Q: What are the starting sequences?

The target, papillomavirus protein E6: MWKIQQFLPHLMENLFPTGLRDYCSYFDIPFFDLKLPCIFCKNICNLVDLAQFFEKKLCIVWRQHVAHACCEKCLTLCARYGSEHHCVCSVKAENLHGLIRQPLQNILLRCNYCFRVLTASEKVDLVTGGRYCWLVRGHWRAICSLCATKEL

The binder, a nanobody: EVQLVESGGGLVQPGGSLRLSCAASGFTFSSNDHIHWVRRAPGKGEELVARIKIKNGRTYYADSVKGRFTISADISKNTAYLQMNSLRVEDTAVYYCARASYDYDSSGVLVPFAHWGQGTLVTVSS

Here is the predicted structure of the unmutated complex.
Amino acid sequence: MWKIQQFLPHLMENLFPTGLRDYCSYFDIPFFDLKLPCIFCKNICNLVDLAQFFEKKLCIVWRQHVAHACCEKCLTLCARYGSEHHCVCSVKAENLHGLIRQPLQNILLRCNYCFRVLTASEKVDLVTGGRYCWLVRGHWRAICSLCATKEL
Amino acid sequence: EVQLVESGGGLVQPGGSLRLSCAASGFTFSSNDHIHWVRRAPGKGEELVARIKIKNGRTYYADSVKGRFTISADISKNTAYLQMNSLRVEDTAVYYCARASYDYDSSGVLVPFAHWGQGTLVTVSS
Repeated sequence: MWKIQQFLPHLMENLFPTGLRDYCSYFDIPFFDLKLPCIFCKNICNLVDLAQFFEKKLCIVWRQHVAHACCEKCLTLCARYGSEHHCVCSVKAENLHGLIRQPLQNILLRCNYCFRVLTASEKVDLVTGGRYCWLVRGHWRAICSLCATKEL
Repeated sequence: EVQLVESGGGLVQPGGSLRLSCAASGFTFSSNDHIHWVRRAPGKGEELVARIKIKNGRTYYADSVKGRFTISADISKNTAYLQMNSLRVEDTAVYYCARASYDYDSSGVLVPFAHWGQGTLVTVSS
């Protein structure tokens, strides 16, 4: 019964998990049995989509009491749209630590194209290669090693 | 009627201890249940403090309370507890007990739901 949801300012996210692994353990659902709609297209994410979602350390979104993930296609489109329309500035990766006063290893960077979190070695490669980082919607982006080979 | 009633709040000095209780009525704790303690400090949003899975006793704690707070449940008394040790001024908040559970509808779709208590005030000050 949903009586409480009609009256309460309380957030459902405070009670229910936002990580995919936690979702599985919370509801006792095996990963291969997951049926989560994409937040954008509303189609049920396939297992490849969910594996990618997990690998990219993305969080479940609770909307109208339904858990949503994001399919790989929609995620790629959203990453590209954000980088093309909401980029505020760019800076060489070698200068990023000084700009935001944090060591590069502590700075979260996601790929402009696939949204994957860059590894420590990829961050070093950005510096060595004279590559750029971009500020998009308050978050730092770069190009991961895989997507860099596909730029052509 | 499903109810959760918190008790045990009050005024305590920094470094002190309190034990909050959450007595459930209108339902019995079951294997689908998680019991949560959520707090709301003045002028701030809600923070999940602790959670216990009734099925297996697995717990979760916010980083801000790890090592100081302990959640537990007594199935036979249909009551959950939050033991709060080494209290700090920043622990001052209204503490809510919440039951989260789920069922499946006739189509087999998972339908989560929750019940909240009215809260108990904890004040930590000199």

And where do they meet?

A: The binder's CDR3 loop lies against a hydrophobic E6 patch that includes Leu15, Phe16, Phe27 and Trp62. CDR1 touches target Tyr26, and two CDR2 lysines form salt bridges with target Asp28. Numbering is sequential, with no antibody scheme. All structures and outcomes here are computed predictions, and nothing is measured in a lab.

Q: What does the first round's binder replacement, p.Tyr102Ala, do?

A: Tyr102, in CDR3, rests on target Phe27. Alanine underperforms the starting design in silico, so the start remains our reference, the best design so far. No reliable pose emerges, probably because a methyl group cannot cover that ring.

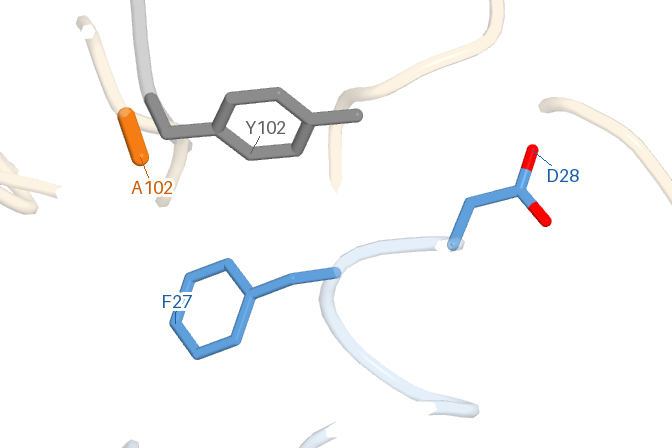
The p.Tyr102Ala site with target Phe27 and Asp28, showing the old side chain in gray, the new in orange and target residues in blue. Only one of the repeated predictions is pictured each time, with dashes for its possible hydrogen bonds; the text follows the consensus of the predictions, so the two can differ.

Q: What about p.Pro112Phe?

A: This CDR3 proline touches target Phe16 and Trp62. Phenylalanine comes out level and is not kept. It also reaches target Met12, Leu15, Tyr26 and Phe27, and forms a backbone hydrogen bond with target His65. Binder Ala100 loses target Phe16, however, so crowding may offset the gains.

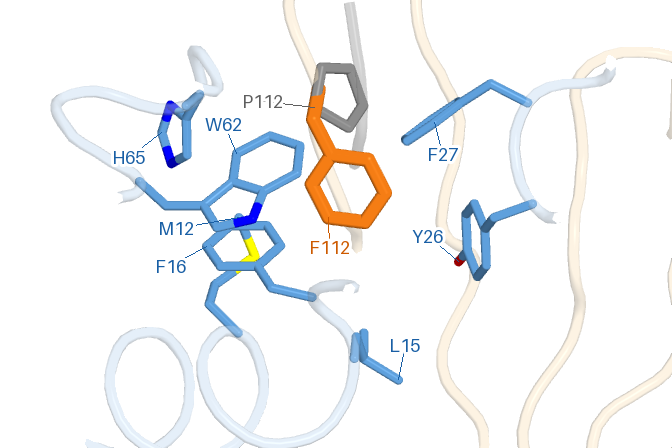
The p.Pro112Phe site among target residues including Phe16, Trp62 and His65.

Q: And p.Pro112Lys?

A: Replacing the same proline with lysine is expected to hurt badly. The binder has no dependable placement, plausibly because burying a charge among aromatic rings is costly.

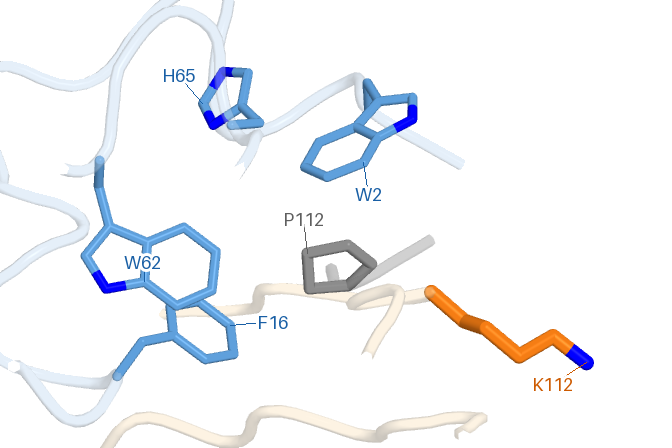
The p.Pro112Lys variant laid onto the earlier pose, with target Trp2, Phe16, Trp62 and His65.

Q: How does p.Val109Ile fare?

A: Val109, in CDR3, has no stable contact with E6. Isoleucine outperforms it in silico, and this design becomes the reference. The new side chain lies against target Lys35, its extra carbon probably reaching the lysine's hydrocarbon stem.

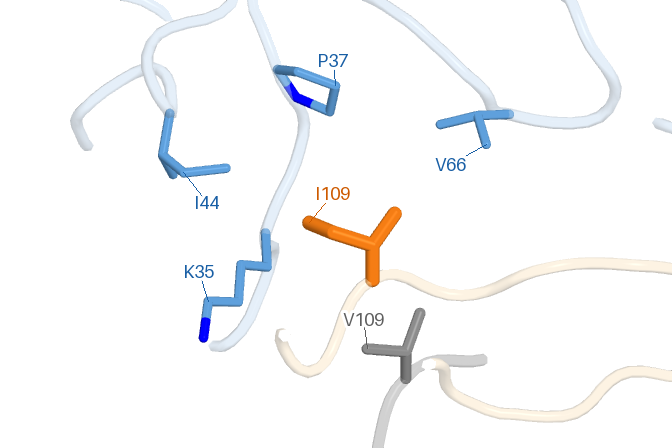
The p.Val109Ile site with target Lys35, Pro37, Ile44 and Val66.

Q: What happens with p.His34Phe?

A: His34, in CDR1, leans on target Tyr26. The replacement is expected to hurt. Phenylalanine still meets that tyrosine, while binder Ile109 moves from target Lys35 to Ile44. The larger ring may fit less well, though the contacts leave the cause unclear.

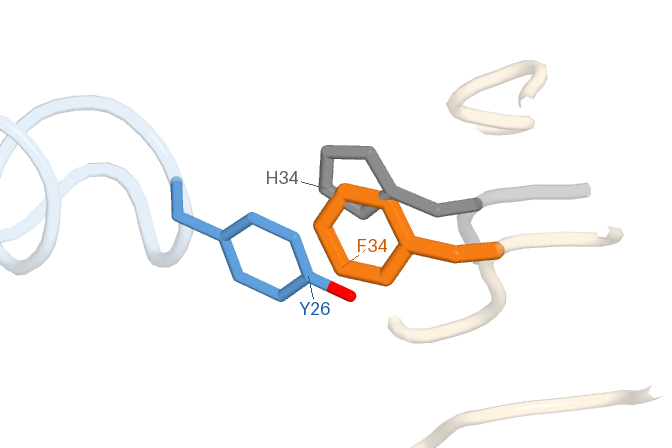
The p.His34Phe site with target Tyr26.

Q: And p.His34Leu?

A: Exchanging that histidine for leucine makes little predicted difference, so histidine stays. Leucine keeps the contact with target Tyr26, suggesting that a ring is unnecessary. Binder Lys55 loses its salt bridge to target Asp28 without evident net cost.

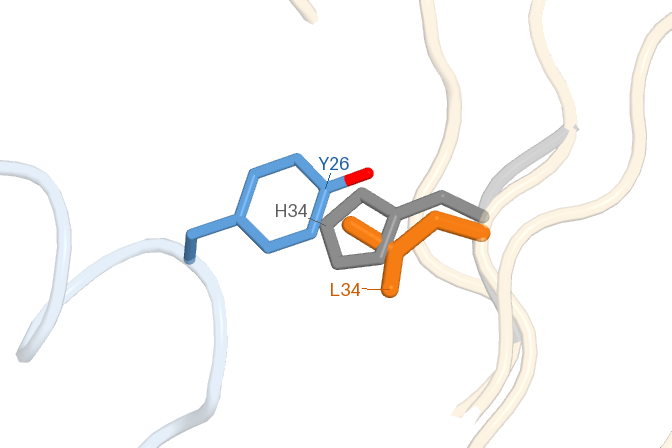
The p.His34Leu site with target Tyr26.

Q: What does p.Tyr102Leu do?

A: This returns to the tyrosine on target Phe27. The variant matches the reference in silico and is not adopted. Leucine still touches Phe27, so, given the alanine result, hydrophobic bulk seems to matter more than aromaticity.

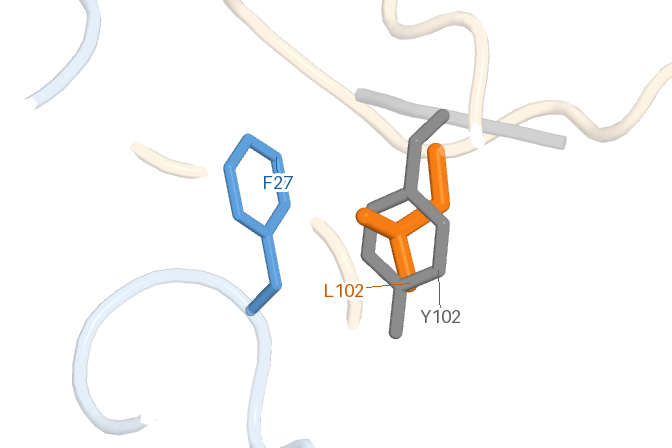
The p.Tyr102Leu site with target Phe27.

Q: How about p.Ala100Arg?

A: Ala100, in CDR3, sits against target Phe16. Arginine underperforms by a wide margin in silico. It touches target Phe16 and Tyr26, but the binder shifts, and its His36 loses packing against target Leu15 and a hydrogen bond to Tyr26. There is probably no room for a long, charged chain.

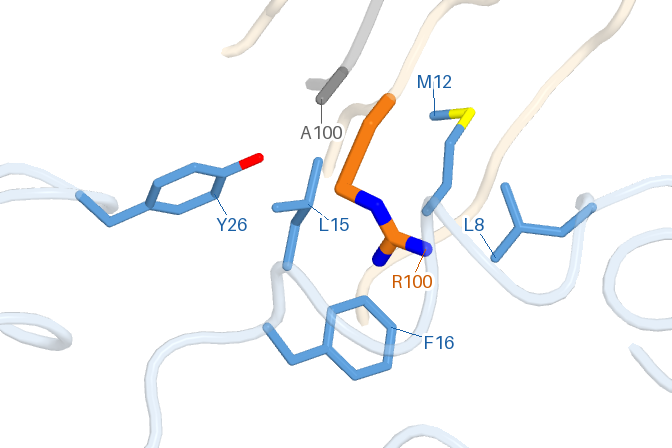
The p.Ala100Arg site among target residues including Leu15, Phe16 and Tyr26.

Q: What comes of p.Pro112Tyr?

A: In the current reference, the proline touches target Phe16, Trp62 and His65. Tyrosine is expected to hurt. Of those three it retains only Phe16, and the binder changes position. Since phenylalanine is tolerated, the added hydroxyl may be hard to accommodate.

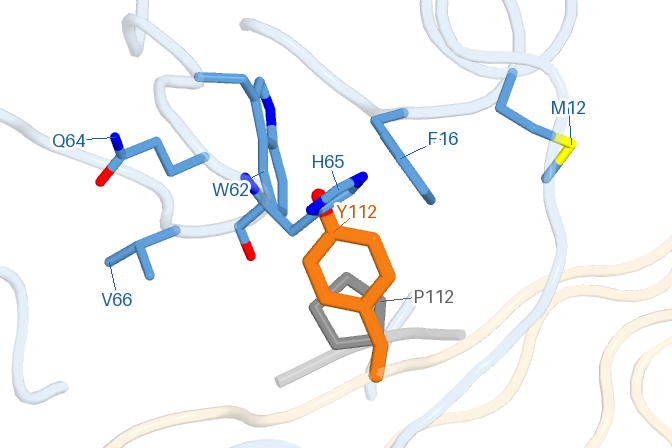
The p.Pro112Tyr site among target residues including Phe16, Trp62 and His65.

Q: And p.Leu110Asp?

A: Leu110 is another CDR3 residue against target Phe27. In silico, aspartate underperforms severely, leaving no trustworthy pose. A short carboxylate is presumably a poor partner for this greasy surface.

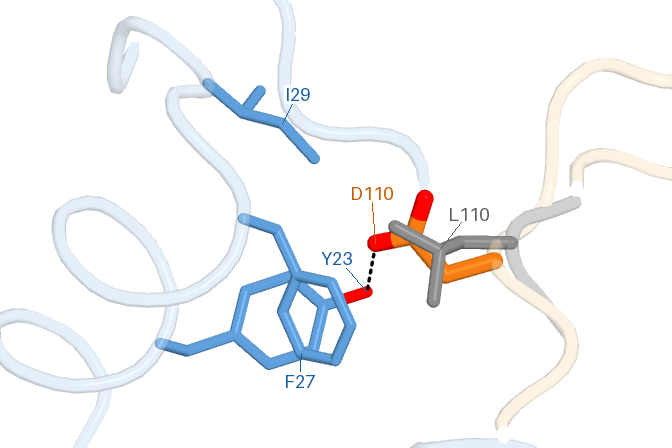
The p.Leu110Asp site with target Tyr23, Phe27 and Ile29.

Q: What about p.Leu110Tyr?

A: Swapping that leucine on target Phe27 for tyrosine is expected to hurt greatly too. Again the complex has no convincing arrangement. Tyrosine is uncharged, so its size, flat shape or hydroxyl may be the obstacle.

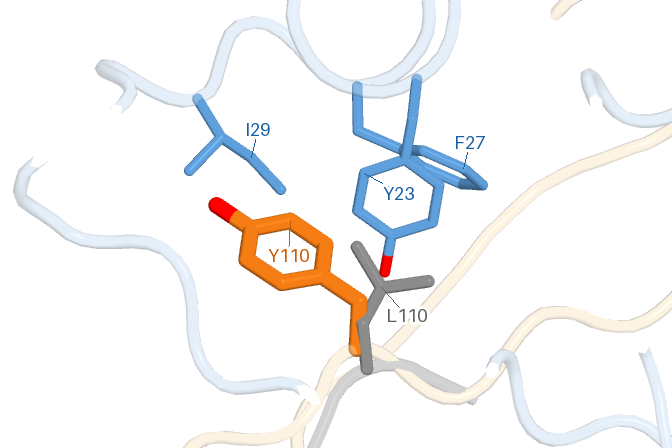
The p.Leu110Tyr site with target Tyr23, Phe27 and Ile29.

Q: How does p.Ser107Arg do?

A: Ser107, in CDR3, hydrogen-bonds through its backbone to target Lys35. The predicted effect is neutral, and serine stays. Arginine only grazes target Lys35 and Lys42, while binder Ile109 moves onto target Pro37 and Ile44. The new charge probably remains mostly in water.

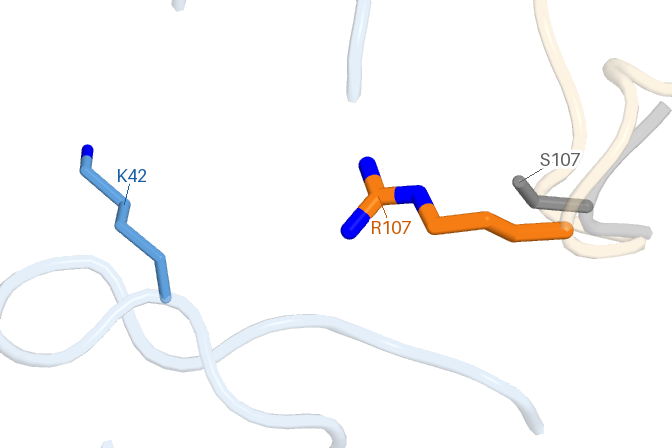
The p.Ser107Arg site with target Lys42.

Q: What happens with p.His34Val?

A: This is the CDR1 histidine resting on target Tyr26. Valine underperforms the reference in silico. It only brushes that tyrosine, so its shorter, branched side chain probably lacks the reach of histidine or leucine. Together with the phenylalanine result, this suggests a preference for medium size.

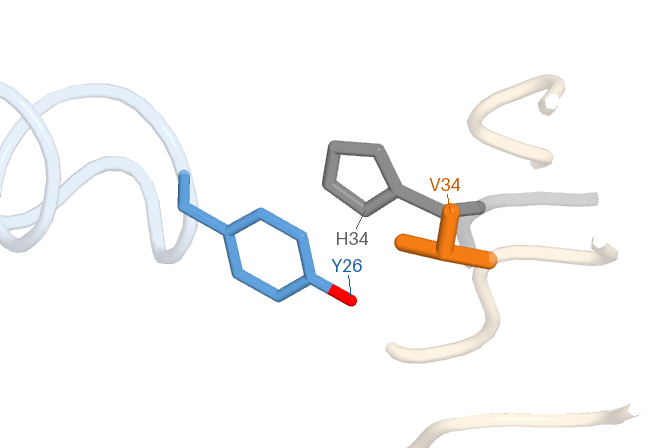
The p.His34Val site with target Tyr26.

Q: And p.Ile54Pro?

A: Ile54, in CDR2, makes no lasting contact with E6. This round is a tie in silico, leaving the reference unchanged. Proline does not engage the target either. Binder Lys53 loses its bond to target Ser25, and binder Lys55 its bridge to target Asp28, but binder Arg58 picks up both partners, which may compensate.

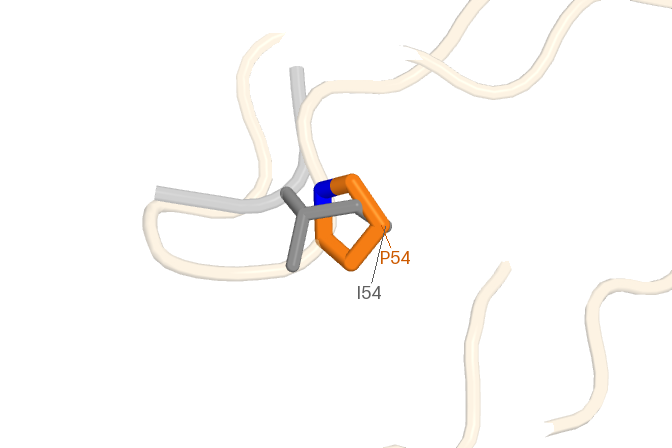
The p.Ile54Pro site, with no target residue close enough to draw.

Q: What does p.Pro112Ala do?

A: This is again the proline against target Phe16, Trp62 and His65. Alanine outperforms it by a large margin in silico and joins Ile109 in the new reference. It keeps Phe16 and Trp62, and its backbone hydrogen-bonds to both the backbone and side chain of His65. In the binder's framework, Arg40 and Glu46 gain bonds to the backbone of target Pro9 and Leu11, respectively, and Tyr96 meets target His10, although binder His36 and Arg51 lose contacts with target Tyr26.

Proline lacks a backbone NH, so replacing it supplies a hydrogen-bond donor. Phenylalanine, tyrosine and lysine supply one too, but alanine likely benefits because it brings no awkward bulk or charge.

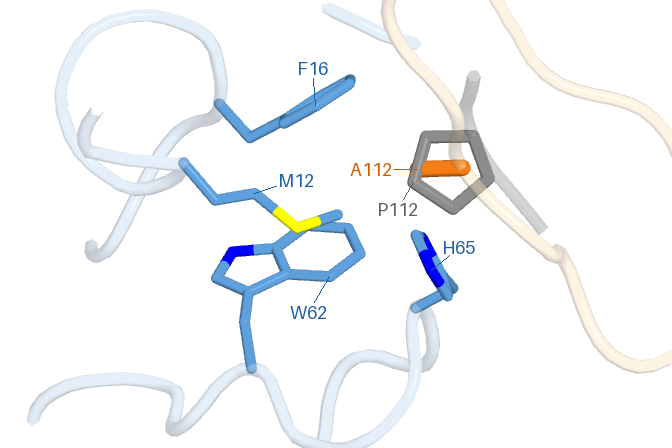
The p.Pro112Ala site with target Met12, Phe16, Trp62 and His65.

Q: What about p.Leu110Pro?

A: Leu110 still lies against target Phe27. Proline is expected to hurt, so leucine stays. The new residue touches target Phe27 and Ile29, but its binder neighbour Ile109 loses target Lys35 and Val66. Proline's constrained backbone may bend this part of the loop away from those partners.

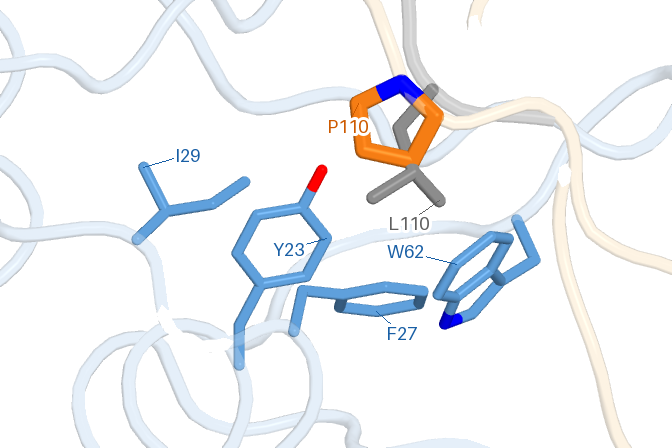
The p.Leu110Pro site with target Tyr23, Phe27, Ile29 and Trp62.

Q: And p.Ser107Gly?

A: This is the serine whose backbone bonds to target Lys35. Glycine is expected neither to help nor to hurt, and is not kept. The backbone bond survives, which suggests, as arginine does, that the serine side chain contributes little.

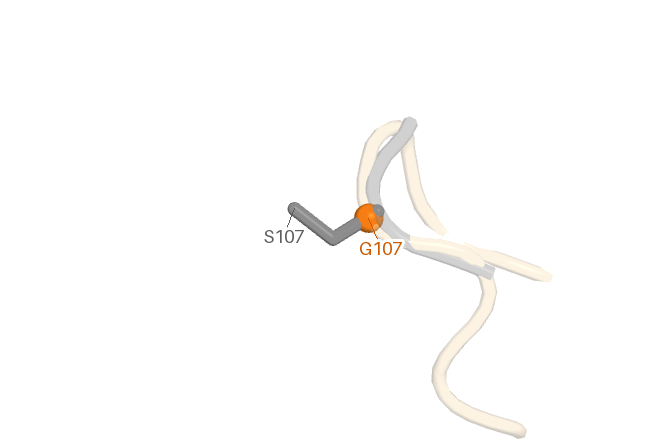
The p.Ser107Gly site, with no target residue near enough to draw.

Q: Which design is best overall?

A: It is p.Val109Ile + p.Pro112Ala, which far outperforms the start in silico and has a confidently predicted interface.

Its sequence: EVQLVESGGGLVQPGGSLRLSCAASGFTFSSNDHIHWVRRAPGKGEELVARIKIKNGRTYYADSVKGRFTISADISKNTAYLQMNSLRVEDTAVYYCARASYDYDSSGILVAFAHWGQGTLVTVSS

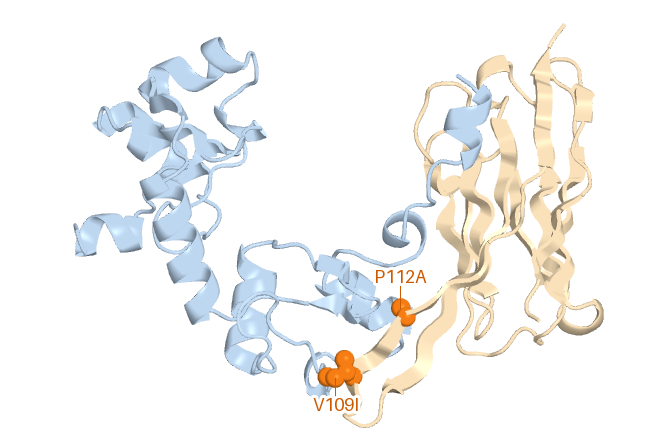
The whole final complex, with E6 in pale blue, the binder in pale orange and the side chains from p.Val109Ile + p.Pro112Ala as orange spheres.

Q: What does this target want from a binder?

A: The predictions favor a closely fitting, hydrophobic CDR3. Binder positions 102 and 110 cover target Phe27: tyrosine or leucine serves at 102, while leucine beats every alternative tried at 110. Isoleucine at 109 extends the interface to target Lys35. Small side chains suit binder positions 100 and 112, beside target Phe16, and alanine at 112 allows backbone bonding to target His65.

Outside CDR3, binder position 34 does best with a medium-sized histidine or leucine against target Tyr26. CDR2 lysines pair with target Asp28, and framework residues meet the stretch around target His10, though no replacement tests these directly. Binder positions 54 and 107 tolerate the changes tried.

The predictions argue against arginine at 100, aspartate at 110 and lysine at 112, all of which bring charge to the hydrophobic patch. They also disfavor tyrosine at 110 or 112, proline at 110, alanine at 102, and phenylalanine or valine at 34.